Scientist: How does a small helical binder grip a site where greasy and aromatic loop residues lie among charged side chains and backbone groups that need polar partners? The target is a DUF4920 domain-containing protein from Flammeovirgaceae.

Its sequence is: MRIYILLLVFSLFFSCSQQSGNDTTATTENENSTEENPNIHGIEVSETAAISLADLSEKMADKEKLENITVKAKVTEVCQVKGCWMNLEKPDGSKMKVTFKDYALFMPTDIVGKEVVIHGYAANEATPVDQLKHYAEDAGKTNEEIEAITEPELALAFEADGVLIK

The starting minibinder, 76 residues long, is: EFRRFFRRKRYIRAYERFYEGMKEYYRENGELPDEEEYWRISIKAASKLSHSGMEEFLEMMEEHREYFIEEFERQR

Co-folded model of the target and the binder:
Amino acid sequence: MRIYILLLVFSLFFSCSQQSGNDTTATTENENSTEENPNIHGIEVSETAAISLADLSEKMADKEKLENITVKAKVTEVCQVKGCWMNLEKPDGSKMKVTFKDYALFMPTDIVGKEVVIHGYAANEATPVDQLKHYAEDAGKTNEEIEAITEPELALAFEADGVLIK
Amino acid sequence: EFRRFFRRKRYIRAYERFYEGMKEYYRENGELPDEEEYWRISIKAASKLSHSGMEEFLEMMEEHREYFIEEFERQR
């Protein structure tokens, strides 16, 4: 068993190592005493209202945001810790970031490759230069690559208040 | 691992946002957050990190949840 030098900064608080268990069985379910469809998160979503990401991208070409929109697309990534974000596949192979209203929805972590229908709003988000440099640093980019980042990045993003997992 | 994690200023800043979120919750509700609210506070605190940074931060916050709650109680 390896003993990491955890808590040296906080050395007097309780035991230095707790068997915390990355308890993957501790899937936190939101108060599921009601009749919930496990494939529906948040508000119910109308599949017949759904447009493709190609159509959304066209609609967003000259807009900063579009509210009350329903979109259907394939999940390419999901947060493996809590399912608190996901990426959907755009037609050009790039990703649209999806976050959840009020940080309130948690996707199952095993949904990569599945199709979802999401309701919410789309926005062209500007990521500031400082933030892009942090992303590049986290990704292991060189100092030259980081220093080359001088302009904010606009990217299509979506905030969902309802998700149907197909 | 805990000590390495907080060597980076962005993670220290995420933790500061978490602490401010805990203070706000406690002020508004008069009690500590339950697990779901703890996750919401932690996710909001991590929202300015990259996806990989967010996952790393959230994993740390869950692994040491009791410690961070106790630390909040001690310092508030």

Colleague: The binder's second and third helices cover target V81, C84, W85, Y103 and F106, while its first helix reaches D138 on a target helix. All the structures and effects I describe are computed by a model, not measured, and real binding may differ.

Scientist: What does K44E do in the binder's second helix?

Colleague: Predicted binding is weaker than for the starting design. K44 rests against target Y103, and with glutamate the model finds no reliable placement for the binder. The ring may prefer lysine's longer, positively charged chain.

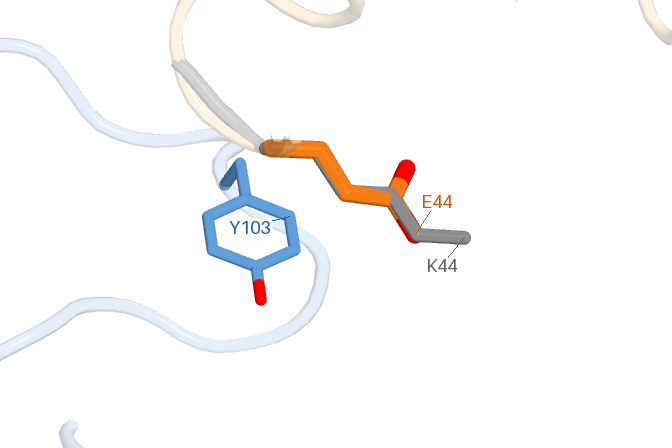
K44E is overlaid on the earlier pose near target Y103, with the old side chain gray, the new one orange and target residues blue. Here and below, any dashes link polar atoms that lie close in one sampled model; the text counts only contacts that most of the models share.

Scientist: And W39L, in the same helix?

Colleague: It weakens predicted binding, so the starting design remains the current lead. W39 lies against target V81 and K82, and the mutant's pose is uncertain. Leucine is perhaps too small to cover that patch.

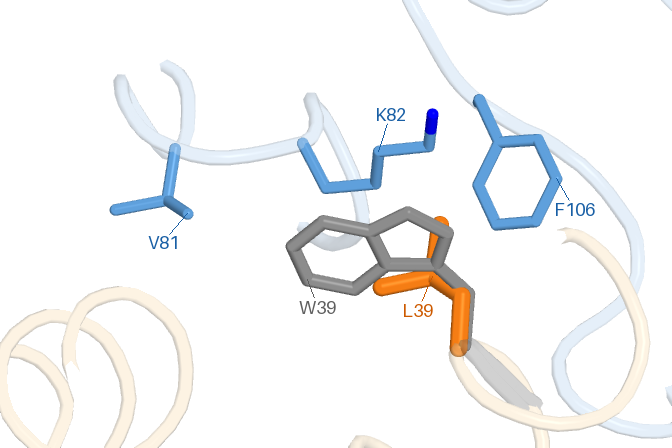
W39L is overlaid on the earlier pose beside target V81, K82 and F106.

Scientist: What about R10Y in the first helix?

Colleague: Predicted binding is much stronger, and this mutant becomes the current lead. Arginine's salt bridge to target D138 goes, the binder shifts, and tyrosine lies against target H134 and E137, hydrogen bonding to E137. A ring with a polar tip may suit that helix, though the shift could also contribute.

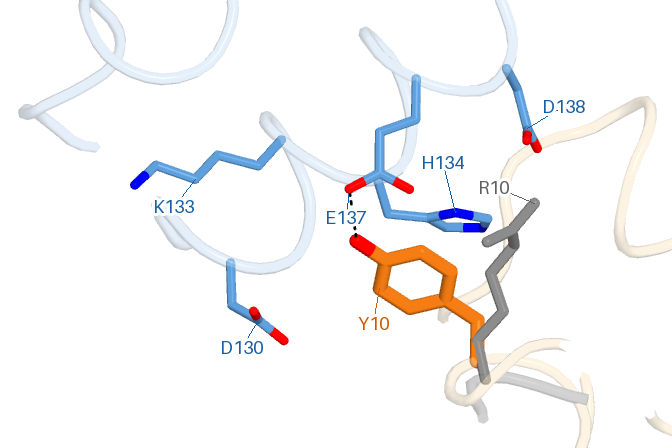
R10Y is shown with target H134, E137 and D138.

Scientist: With Y10 in place, how does R40L fare in the second helix?

Colleague: It makes predicted binding much weaker. R40 touches target A104, but the leucine mutant has no dependable pose. Arginine's reach and polarity may matter beside a target loop that also carries the acidic D102.

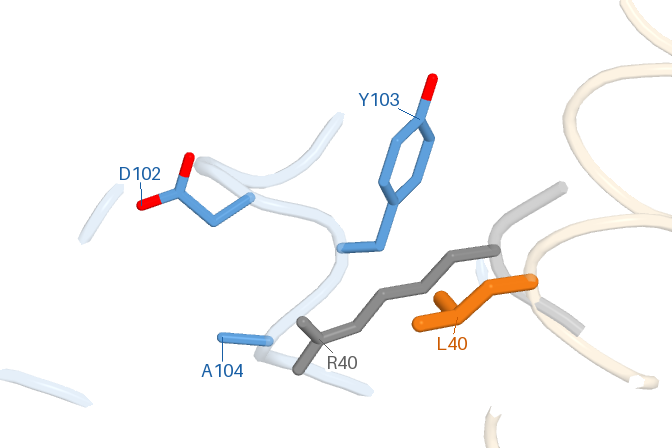
R40L is shown with target D102, Y103 and A104.

Scientist: What happens with E55D in the third helix?

Colleague: Predicted binding is far weaker, and the binder cannot be placed with confidence. E55 lies against target C79 and V81 and hydrogen bonds to the backbone of target Q80. Aspartate keeps the charge but is one carbon shorter, so it probably cannot reach.

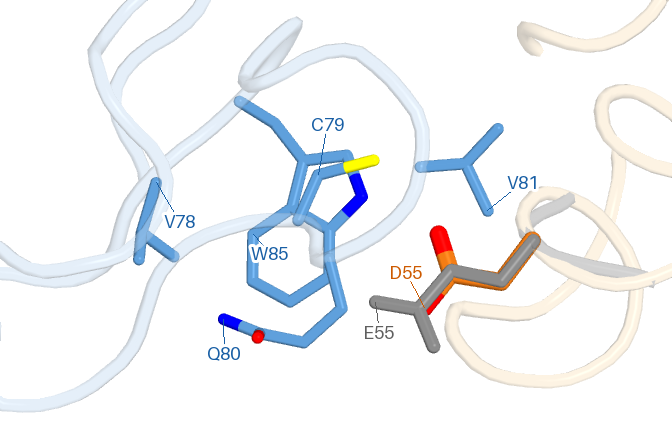
E55D is overlaid on the earlier pose near target C79, Q80 and V81.

Scientist: And H51N, earlier in that helix?

Colleague: That gives stronger predicted binding and joins R10Y in the current lead. Histidine sits against target W85 and K97. Asparagine keeps the W85 contact and hydrogen bonds to K97, plausibly because its amide oxygen is a good acceptor for lysine. Binder R40 also gains a hydrogen bond to the backbone of target D102.

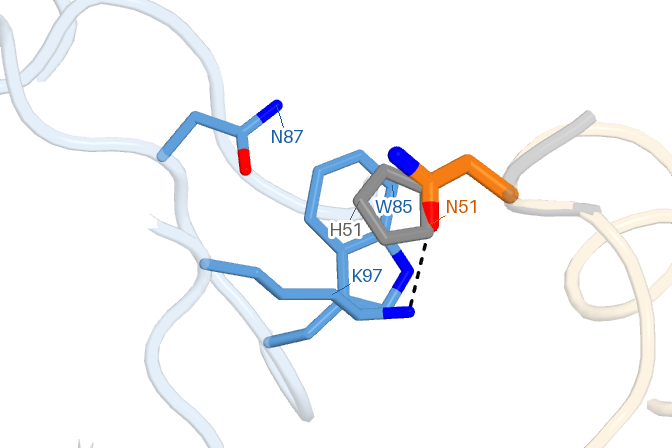
H51N is shown with target W85, N87 and K97.

Scientist: What about W39A+I43T+K48Y, in the second helix and the following loop?

Colleague: Predicted binding is much weaker. In a shifted pose, binder residue 39 trades target V81 and K82 for F106, which residue 43 loses. Y48 makes backbone hydrogen bonds with target Q131 and Y135, which lysine only grazes, but binder R40 and S50 lose hydrogen bonds. Shrinking two hydrophobic side chains may be the cost, though no change is isolated.

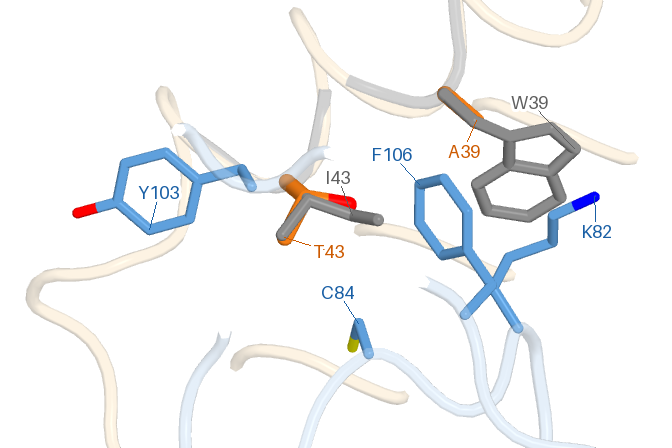
W39A and I43T are shown near target K82, C84, Y103 and F106, with the old binder overlaid on the new pose.

Scientist: How does R40F compare with the current lead?

Colleague: Its predicted binding is far weaker, with no trustworthy pose. Arginine touches target A104 and hydrogen bonds to the D102 backbone, a bond phenylalanine's ring cannot make. Together with R40L, this suggests that hydrophobic bulk is no substitute here.

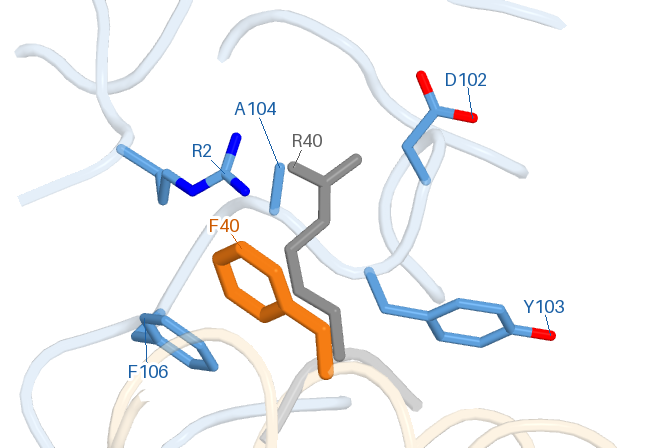
R40F is shown with target D102, Y103 and A104.

Scientist: And Y10N+E36R+K48F, spanning the first two helices and the loop?

Colleague: Predicted binding is stronger, and all three enter the current lead. E36 has no lasting contact, whereas R36 hydrogen bonds to the backbone of target A104 and leans on target F106. F48 makes a backbone hydrogen bond with target Q131, while N10 keeps target H134 but loses E137. Binder W39 and S50 also shed contacts. Arginine's reach could explain the gain, but the credit cannot be divided.

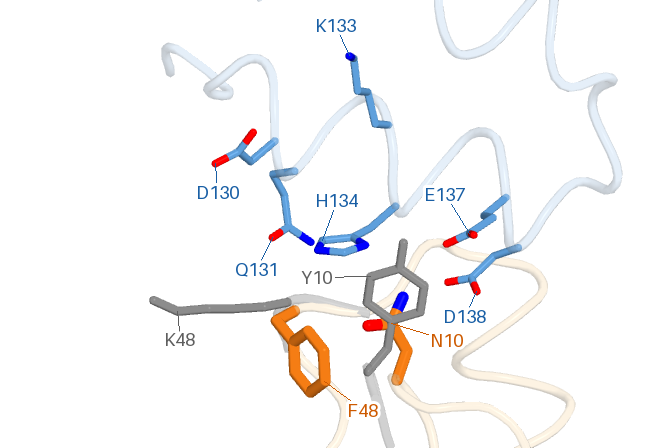
Y10N and K48F are shown with target Q131, H134 and E137.

Scientist: What does M54Q do in the third helix?

Colleague: Predicted binding is about the same, so methionine stays. M54 rests on target C84, while glutamine only brushes target C84, W85 and K97, and binder E55 loses touch with W85. Close packing at 54 seems dispensable on its own.

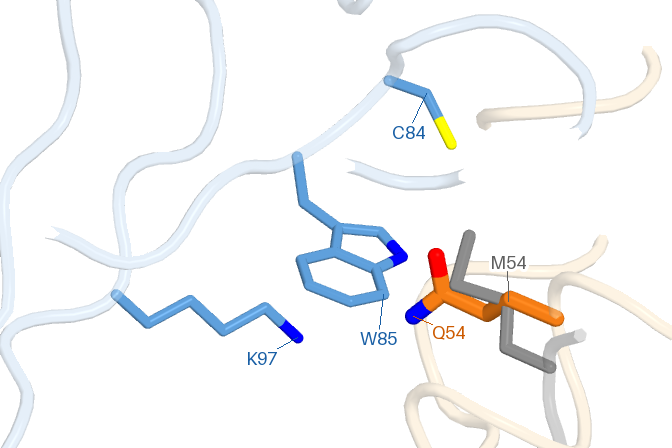
M54Q is shown with target C84, W85 and K97.

Scientist: What about I43V+S52K+G53S, across the second and third helices?

Colleague: This mutant's predicted binding is weaker. The binder moves, and V43 keeps target C84 and Y103 but loses F106. Residue 52 still has no lasting partner, while S53 gains a hydrogen bond to target D138. An added bond does not guarantee a better interface.

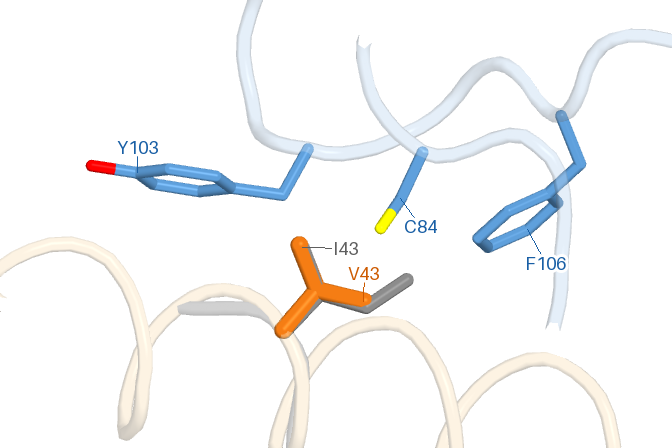
I43V is shown near target C84, Y103 and F106, with the old binder overlaid on the new pose.

Scientist: And G53S alone?

Colleague: Weaker predicted binding again, so it may account for the triple mutant's loss. Glycine makes no steady contact, and serine only grazes target D138. Those contacts explain little, though glycine's small size or backbone freedom may matter.

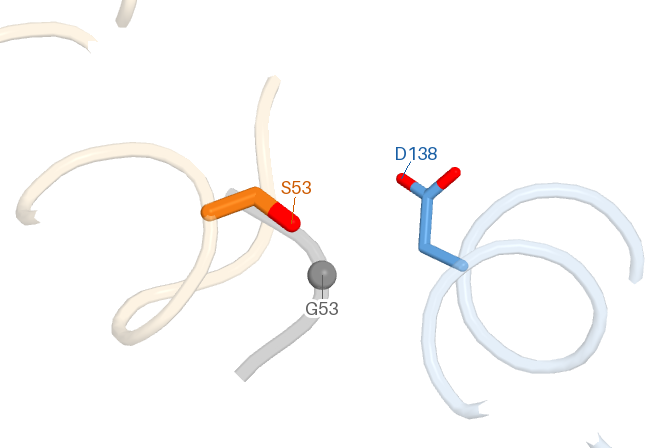
G53S is shown with target D138.

Scientist: How about S52K by itself?

Colleague: Predicted binding is essentially unchanged, and serine stays. Neither side chain holds onto the target. Binder N10 gains a hydrogen bond to target D138 as binder R8 loses its salt bridge there, possibly an even trade.

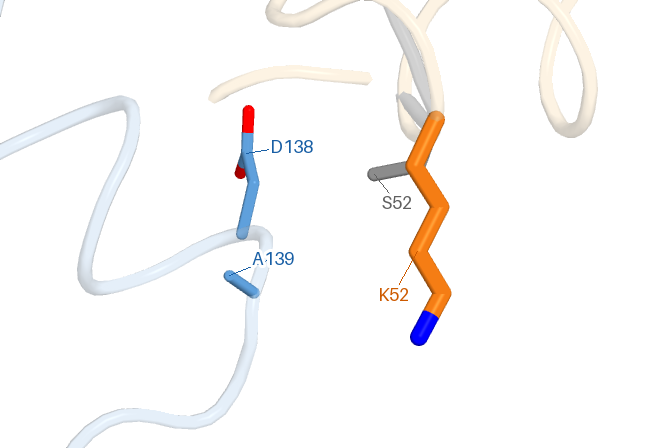
S52K is shown with target D138 and A139.

Scientist: And I43V on its own?

Colleague: It leaves predicted binding about level, and the current lead stands. Valine, one carbon smaller, keeps target C84 and Y103 and gives up F106, so that last contact appears optional for this residue.

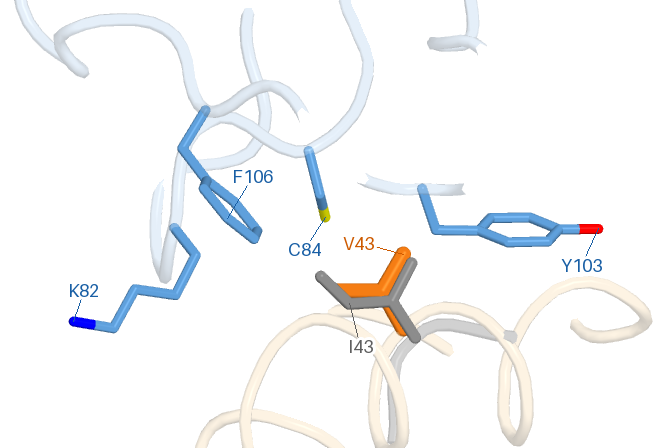
I43V is shown with target C84, Y103 and F106.

Scientist: What comes of Y25F+I43V+M54Q, one change in each helix?

Colleague: Predicted binding is weaker. Residue 25 has no steady target contact either way, V43 loses target F106, and Q54 loosens from target C84. Binder E62 gains a salt bridge to target K82, while binder R8 loses its bridge to target D138. Two separately tolerated changes around C84 may add up, but Y25F could also be responsible.

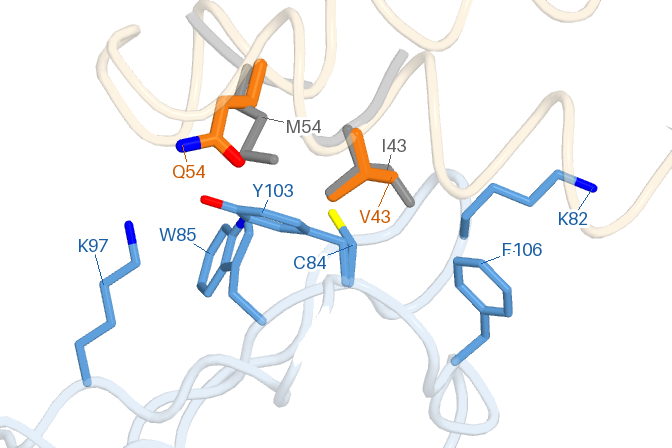
I43V and M54Q are shown with target C84, W85, Y103 and F106.

Scientist: What does I43L do?

Colleague: It makes predicted binding much weaker. Leucine keeps target C84 and Y103 and loses F106, while binder M54 leaves C84 and binder W39 regains target V81. Similar losses are tolerated in I43V and M54Q, so contacts alone do not explain the drop. Shape may matter, since isoleucine and valine branch nearer the backbone than leucine.

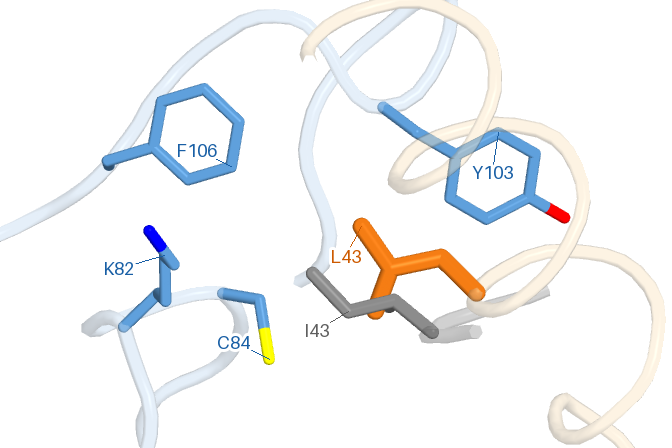
I43L is shown with target C84, Y103 and F106.

Scientist: Which design comes out best overall?

Colleague: The one carrying R10N+E36R+K48F+H51N relative to the start. Its predicted binding is much stronger, and its interface is modelled with confidence.

Its sequence is: EFRRFFRRKNYIRAYERFYEGMKEYYRENGELPDEREYWRISIKAASFLSNSGMEEFLEMMEEHREYFIEEFERQR

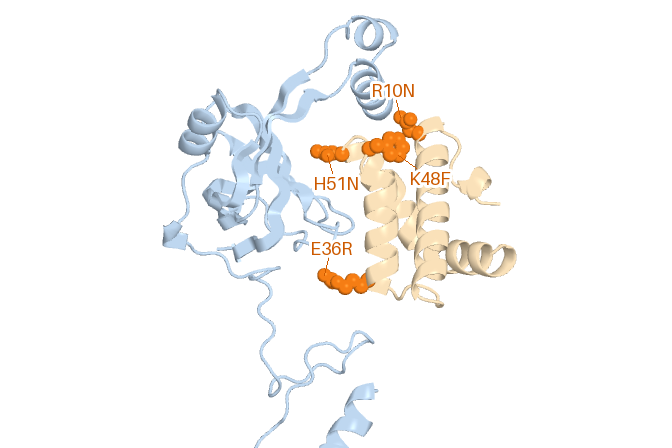
The final complex is shown with the target pale blue, the binder pale orange and side chains that differ from the start as orange spheres.

Scientist: So what does this target want from a binder?

Colleague: The predictions favor a fitted hydrophobic center, with binder W39 against target K82 and F106, and isoleucine or valine at 43 against target C84 and Y103. Around it they favor polar side chains of the right length: binder K44 and R40 by target Y103, E55 reaching the backbone of target Q80, and N51 bonding to target K97. At binder position 10, near target H134, tyrosine does far better than arginine, while asparagine is supported only together with R36 and F48.

They tolerate lysine at 52 or glutamine at 54 as single changes. They disfavor leucine at 39 or 43, hydrophobic replacements at 40, glutamate at 44, a shorter acid at 55, and serine in place of G53.